The target is the telomere replication protein EST3 from Candida albicans.

Target sequence: MFRSVSLSSLIPFLIIVSIAMQRPENDVPMIMQSSWLVNEVIKSINSNGQYINALIKKDFQPTVLPVSFILRILKFTATTDSKDITAVLADSTHKIFAIFLFFPAIVDFENKYHHRMTYNTRSCLIRIHKANLKFMDKSTVKKCYGRKSDGGLAIAVLEVLEFDIFFKDQYSFINSIENRLKYVYDDVEYNQLCGKKKHKPEYEDLMCDI

Starting binder sequence: MWDLLDRIQYLVQNDDYMPPKEVEYDLKVHHIELKEMLEKMKREGYKEEQIKAMEMLTKAVEKVMNEWIAAN

Computed backbone of the complex, before any changes:
């Protein structure tokens, strides 16, 4: 990543304050996650017959994750013109592209916690209470997440409707954890399923700031 | 106080993984919180070394915040 301004100049000042205030050192415990994400994605695709868009169509049930599941926020990637925020989320084994809807997810979060959703929340474990599985076209995926898509098909993203902070473990190892995790899109069963059925994208032409 | 320093360190370590407008928001919030913390430290009679260190951090955050806004 190339940025013209670096925040690293703040590090010496943080050290000076910590020394002046005589800050003690403490370890932060690691919270164990389960591996659930790829299985639930595959179940969702199988049970709903390749497409569901409850936010567009009034009369049918979306592909919704009915249970509260724990995911780690690995990074935020973009903000859309609708103020949605795109991110990469992970369980213990896999990562997935996600979009936090401004309404209701971000608004409800910010009303509850009184700060912006991205404020100090990278690496947090969140609990998903409601989400849809939606398909996004490859050009939008590249724009919002930076991933080139093989095969030219839309990919599944987690559309988050309701979530909260489960635990803030302040991981210093997050980059090494991210590199070890596989994308859901690398799963053999996912690719067989999406290769057999074409999914019309529900997300196209998003305007994103990165 | 430790929570505030941790949040600033988080931003320094993670700004490359955030949209620029979210970084701008966090810098503005941290700057306000630092000014409030500094006034609290003066009111509660902290040592001059501690107040000076916090003043230096507050000014550094202000400088970086203004540079960030100008660049983005």

None of these binders has been made or assayed, so all structures and binding effects are predictions.

Problem 1. How does the starting binder respond to W2Y+H30I+L57F, one substitution in each of its helices?

Solution. The variant ranks worse and is dropped. Originally, binder W2 lies along target M21 through P24, H30 hydrogen-bonds to target Y119, and L57 nestles against target F13, L14 and V17. The variant cannot be placed reliably, so which change hurts is unknown.

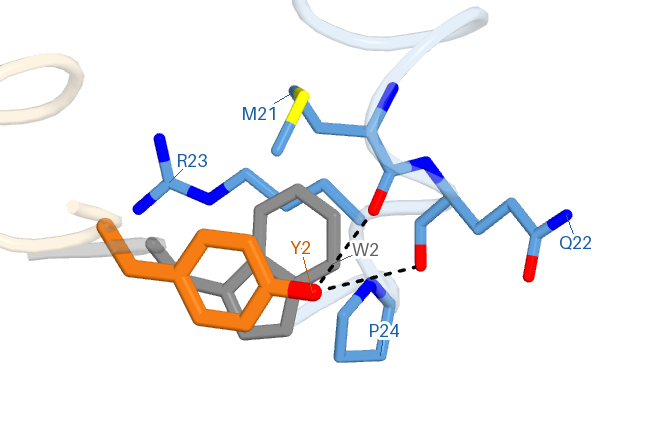
W2Y beside target M21, Q22, R23 and P24, with the old side chain gray, the new one orange and target residues blue. Throughout, dashed lines are the polar contacts of just the one model drawn; only those that persist from model to model count as bonds in the text.

Problem 2. What follows from P19H+Y25W+L57W, in the binder's first loop, helix 2 and helix 3?

Solution. Predicted binding weakens. P19 had touched target F76 and A78, and Y25 target R116, but no dependable pose remains. Both aromatic replacements of binder L57 may crowd a site suited to leucine, though neither comes alone.

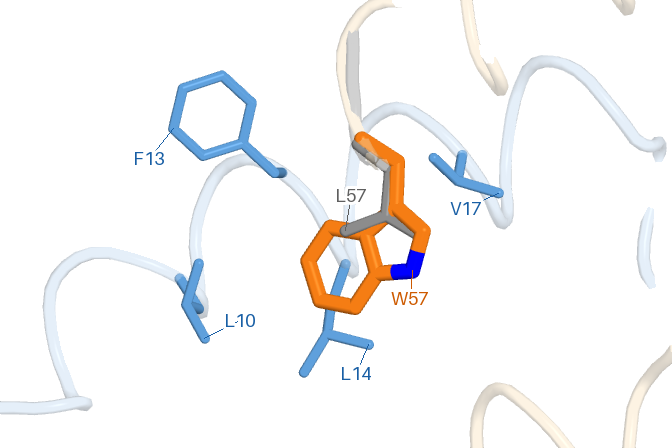
L57W among target L10, F13, L14 and V17.

Problem 3. How does M18L+D26N, in the first loop and helix 2, compare with the start?

Solution. It ranks about the same and is not kept. The binder's position 18 loses its backbone hydrogen bond to target R3, and position 26 leaves target Y119. As the binder shifts, its L5 reaches target L14 and its V12 target F167, perhaps compensating.

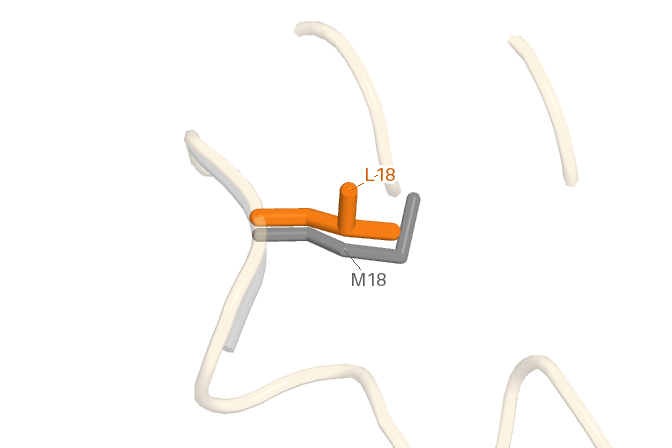
M18L, with no target residue near enough to draw.

Problem 4. What is the effect of D15A+K47P+M65K, in helix 1, the second loop and helix 3?

Solution. Predicted binding hardly changes, and the start stands. A15 stays against target L7 but lacks D15's backbone hydrogen bond to target R3. Binder positions 47 and 65 have no lasting contact before or after, although the pose moves.

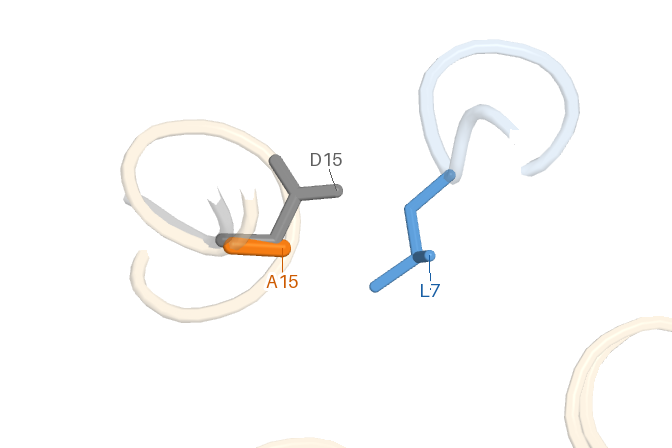
D15A next to target L7.

Problem 5. E22D+W68F shrinks side chains in helices 2 and 3. What results?

Solution. The ranking stays level, and neither is adopted. The shorter D22 preserves the salt bridge to target R116 and the hydrogen bond to target T118. Where W68 covered target R3, V5 and L7, the smaller ring retains only V5, suggesting that tryptophan's breadth is dispensable.

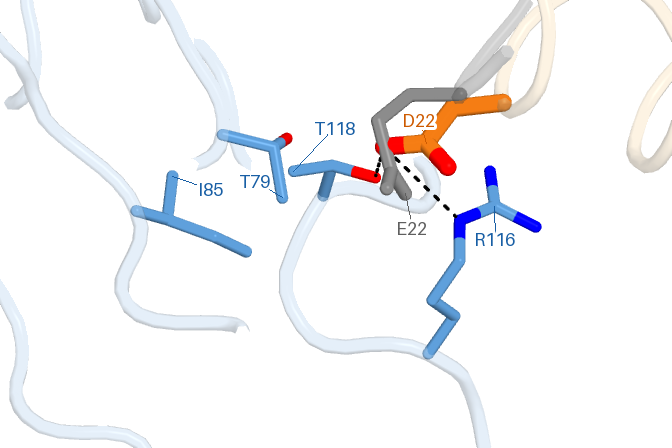
E22D with target T79, I85, R116 and T118.

Problem 6. What do two glutamines in helix 1, W2Q+I8Q, do?

Solution. The modelled interaction gets far weaker, with no trustworthy pose. Binder I8 had rested on target L14, and W2 on the target stretch beginning at M21. Polar amides probably cover these nonpolar surfaces poorly, though the two effects cannot be separated.

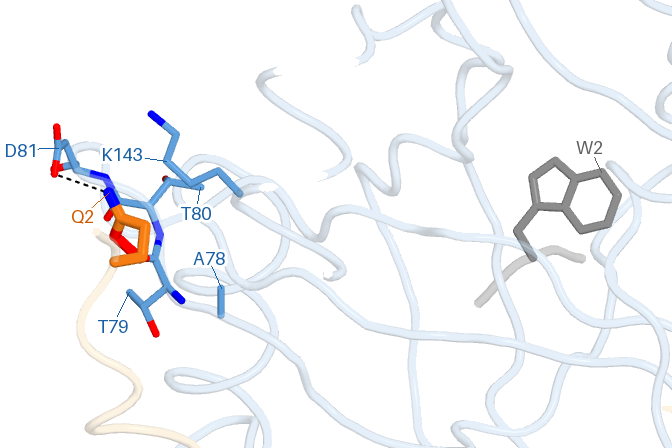
W2Q with target A78, T79, T80, D81 and K143, the old binder overlaid on the new pose.

Problem 7. How does enlarging helix 3 side chains with A53L+M56W+V61W turn out?

Solution. It ranks worse. In the start, A53 meets target I16 and V17, M56 target F13, and V61 target L10. This face may already fit too closely for so much added bulk, but the variant yields no reliable structure to confirm that.

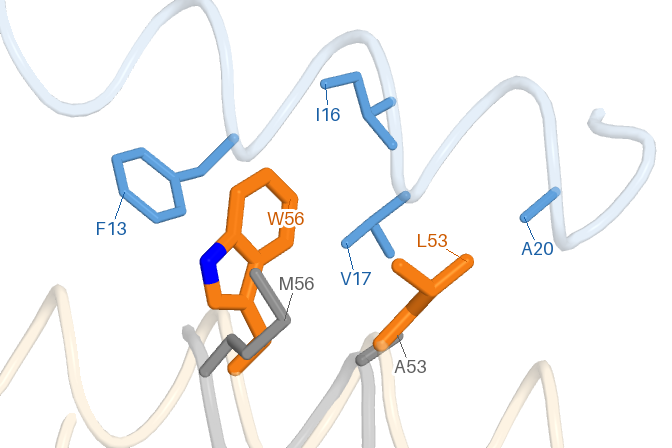
A53L and M56W facing target F13, I16, V17 and A20.

Problem 8. What happens with V12F+N14D, late in helix 1?

Solution. The variant is predicted to bind more weakly, and its placement is uncertain. V12 had fitted among target L7, L10 and I11, while N14 hydrogen-bonded to target R122. An aspartate could plausibly pair with that arginine, making the bulky ring the likelier, though unproven, cause.

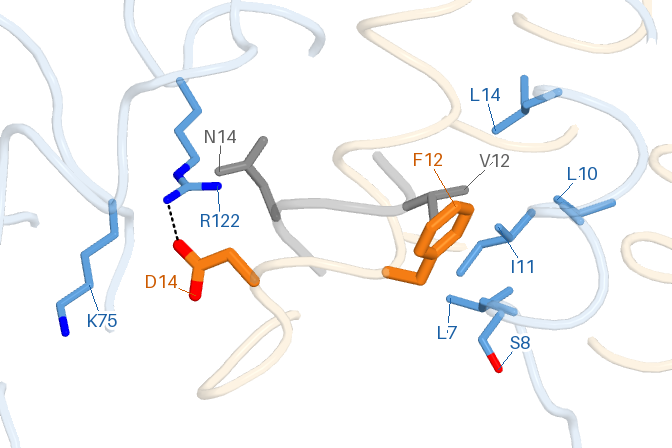
V12F and N14D near target L7, L10, I11 and R122.

Problem 9. How does Q9L+D15S+E22D, in helices 1 and 2, fare?

Solution. It is predicted to bind more tightly and becomes the running best. Q9 only grazed target L14, whereas binder L9 settles against it, joined by L5. S15 keeps the backbone hydrogen bond to target R3, while D22 loses target R116 and T118. Better burial of the target leucine may outweigh the lost salt bridge, but Q9L is not isolated.

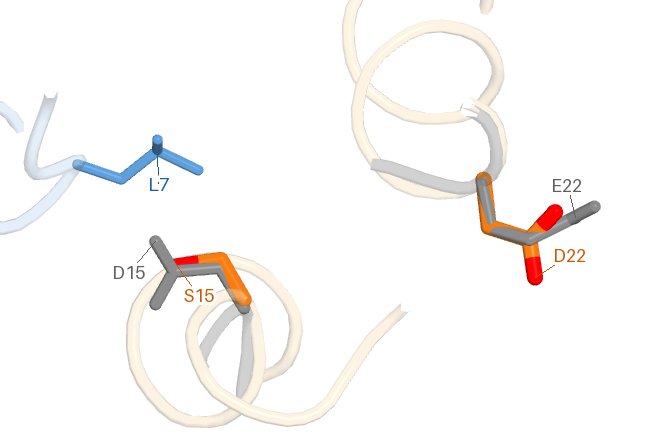
E22D and D15S, shown with target L7.

Problem 10. On this new background, what does D16Y+Q50W, in the first loop and helix 3, do?

Solution. The modelled interaction gets weaker. Y16, like the aspartate, only brushes target R3. W50 still hydrogen-bonds to the backbone of target A20 but no longer rests against that residue, and binder Y46 loses target M21. The large ring may disturb this corner.

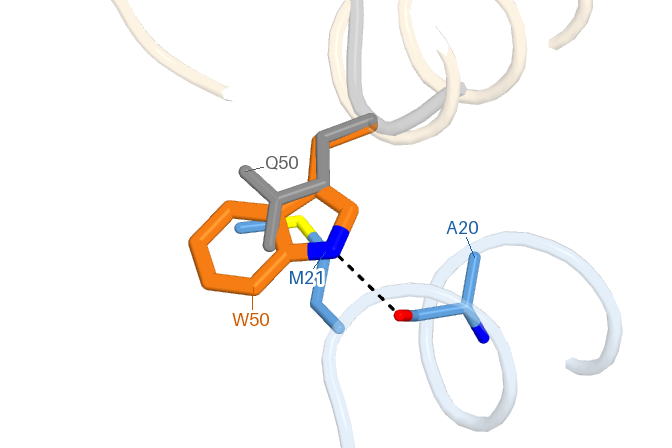
Q50W beside target A20 and M21.

Problem 11. Where does Q13Y+W68T, in helices 1 and 3, rank?

Solution. It ranks slightly better and is carried forward. Q13 had no regular partner, but Y13 lays its ring against target I11 and F166. T68 gives up target R3 and L7 and only skims V5, while the repositioned binder brings V23 onto target L7. These gains may narrowly exceed the losses.

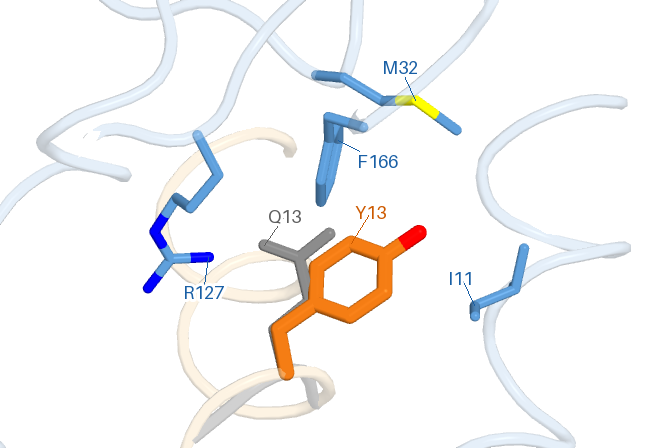
Q13Y with target I11, M32, R127 and F166.

Problem 12. What comes of V12I+Y13Q+P20A, in helices 1 and 2?

Solution. Predicted binding is essentially unchanged, so the running best stays. I12 touches target L7, L10 and I11, as valine did. Q13 trades ring packing for a hydrogen bond to the backbone of target M30, and A20 loses proline's contact with target F2. The exchanges appear to balance.

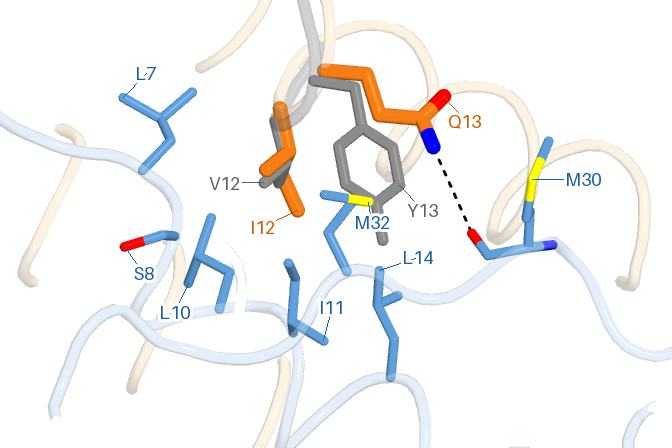
V12I and Y13Q near target L7, L10, I11 and M30.

Problem 13. How does L9G+Y10W+Y17V, in helix 1 and the following loop, compare?

Solution. It roughly ties and is set aside. G9 loses most of leucine's contact with target L14 and M32, while W10 keeps target V67. V17 reaches target L65, R127 and F166, where Y17 had merely grazed target F2, possibly masking a cost of glycine.

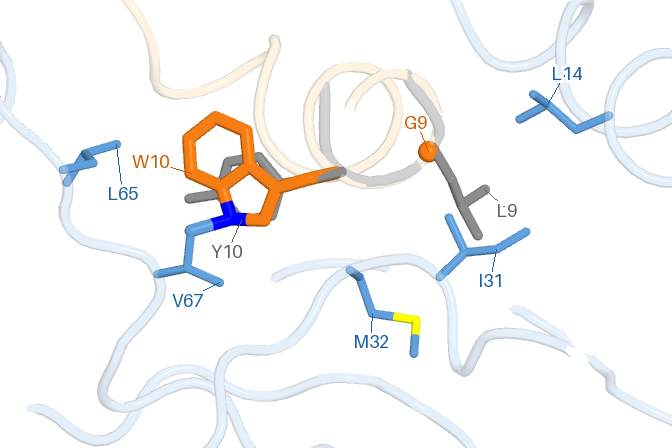
Y10W and L9G with target L14, I31, M32, L65 and V67.

Problem 14. What does V12I+D26N, in helices 1 and 2, produce?

Solution. The variant is predicted to bind far more tightly and becomes the running best. I12 retains target L7, L10 and I11. D26 had touched target T63, but in a shifted pose N26 lies against target F167 and K168, hydrogen-bonding to the latter's backbone. Binder D3 gains a salt bridge to target R127, and R7 a hydrogen bond to the backbone of target F166.

A neutral amide may sit beside phenylalanine more easily than a carboxylate. Yet each substitution appeared earlier in a tied variant, so the benefit seems to depend on their combination or background.

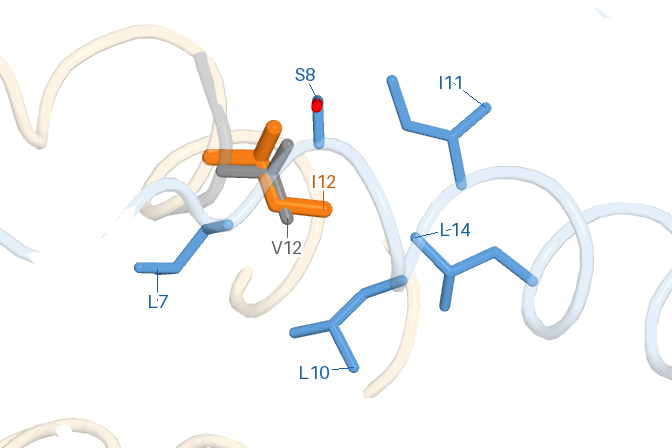
V12I among target L7, S8, L10, I11 and L14.

Problem 15. What does adding P19M+V29I, in the first loop and helix 2, change?

Solution. The ranking barely moves, and the pair is left out. Unlike proline, M19 contacts target Q170, hydrogen-bonding through its own backbone. I29 keeps valine's partners, target Y113 and I165. Binder D22 loses its salt bridge to target K168, which may cancel any gain.

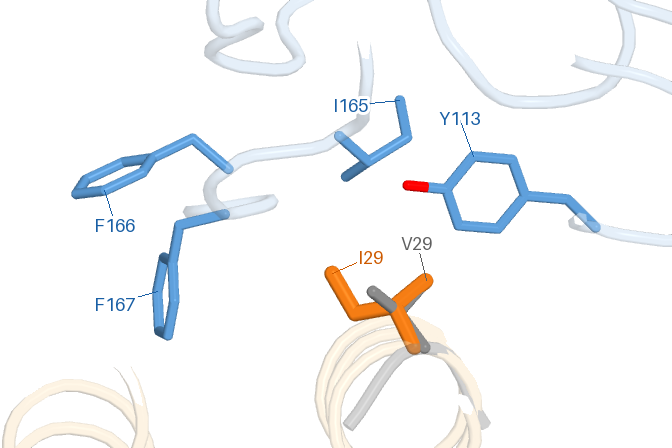
V29I against target Y113, I165, F166 and F167.

Problem 16. How does the binder take D3E+M41Y, in helices 1 and 2?

Solution. It ranks far worse. E3 hydrogen-bonds to target S92 instead of pairing with target R127, and the binder moves, separating its R7 from target F166. Y41 still touches target M21. Either the longer acid or the larger ring could drive the shift; conserving charge does not guarantee conserving a salt bridge.

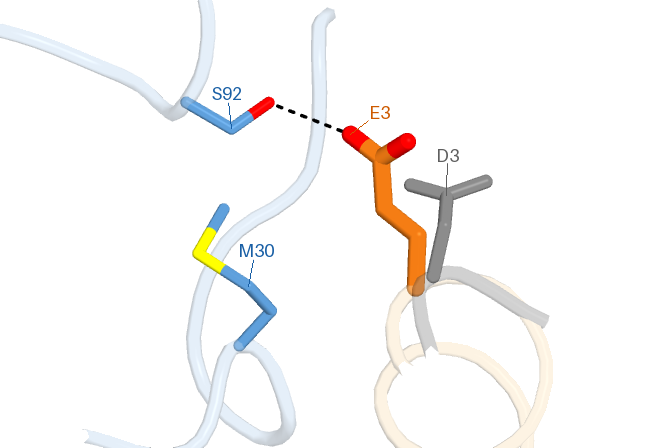
D3E near target M30 and S92.

Problem 17. What is the effect of the charges introduced by P20K+M56E, in helices 2 and 3?

Solution. The modelled interaction is about as strong, and the running best remains. K20 loses only a glancing contact with target R3. E56 leans on target F13 as methionine did, presumably through its nonpolar stem with the charge left exposed.

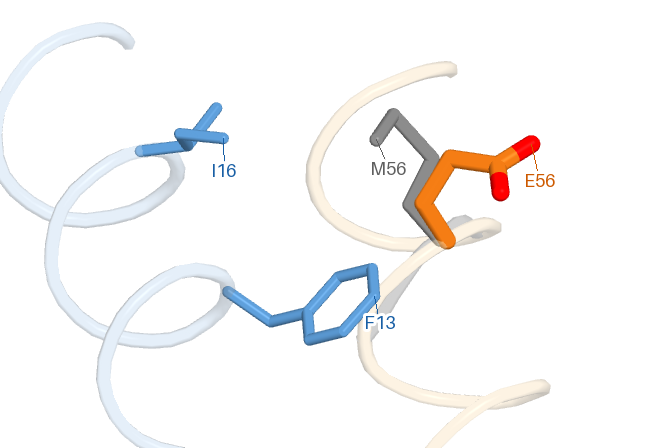
M56E beside target F13 and I16.

Problem 18. How does M56Y+V64H, both in helix 3, perform?

Solution. It is predicted to bind more weakly. Y56 keeps target F13, and H64 keeps target L7 and L10 while adding hydrogen bonds to target S9 and the S6 backbone. Elsewhere, binder M18 loses target F167. The local contacts do not explain the decline, though burying polar histidine among leucines could be costly.

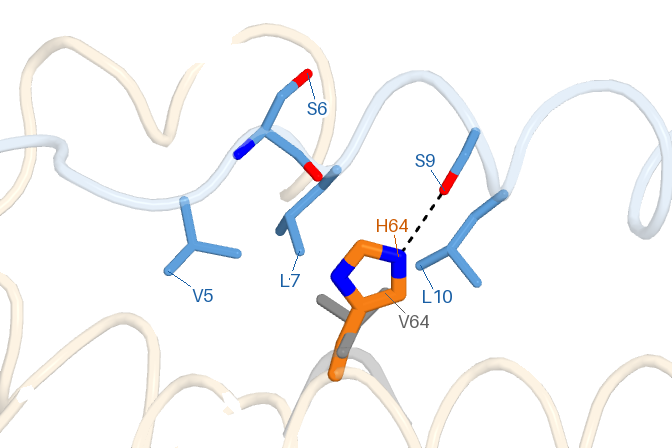
V64H with target V5, S6, L7, S9 and L10.

Problem 19. What results from R7V+D16S+E49L, in helix 1, the first loop and helix 3?

Solution. It ranks about equally and is not retained. V7 cannot make arginine's hydrogen bond to the backbone of target F166, but touches both that residue and F167, perhaps an even trade. Binder positions 16 and 49 make little or no contact either way.

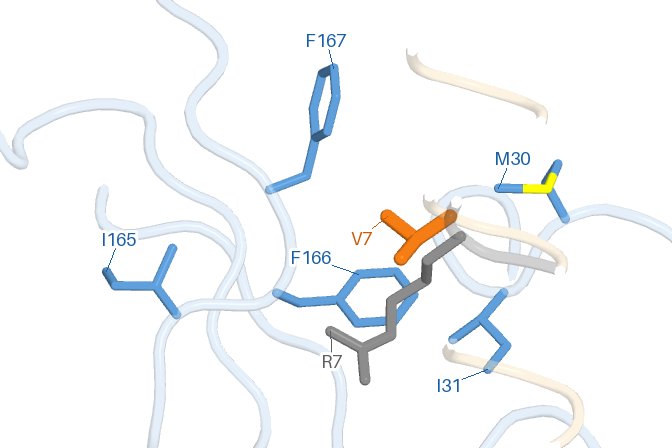
R7V near target M30, I31, I165, F166 and F167.

The overall best is variant 14, which carries Q9L+V12I+Q13Y+D15S+E22D+D26N+W68T. It ranks far better than the start, with a confidently predicted interface.

Final binder sequence: MWDLLDRILYLIYNSDYMPPKDVEYNLKVHHIELKEMLEKMKREGYKEEQIKAMEMLTKAVEKVMNETIAAN

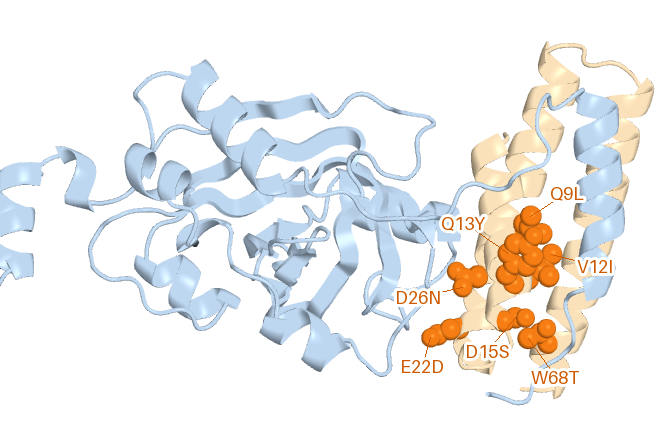
The final complex, with the target pale blue, the binder pale orange and side chains that differ from the start as orange spheres.

The predictions favor a binder that covers the target's hydrophobic stretch from L7 to M21 with small or medium aliphatic side chains: L5, I8, L9 and I12 from helix 1, and A53, L57, A60, V61 and V64 from helix 3. Binder W2, M41, Y46 and Q50 gather around target M21.

They also favor engaging target I165 to K168, with a neutral amide at binder position 26 and nonpolar or aromatic support from positions 10, 11, 18, 25 and 29. Binder acids D3, D6, D22 and E36 pair with target R127, R23, K168 and K112, respectively.

Variants with aromatic replacements at binder positions 12, 41, 50, 56, 57 or 61, glutamines at 2 and 8, histidine at 64 or glutamate at 3 all rank worse. Each came with other substitutions, so these are changes to avoid provisionally rather than proven individual faults.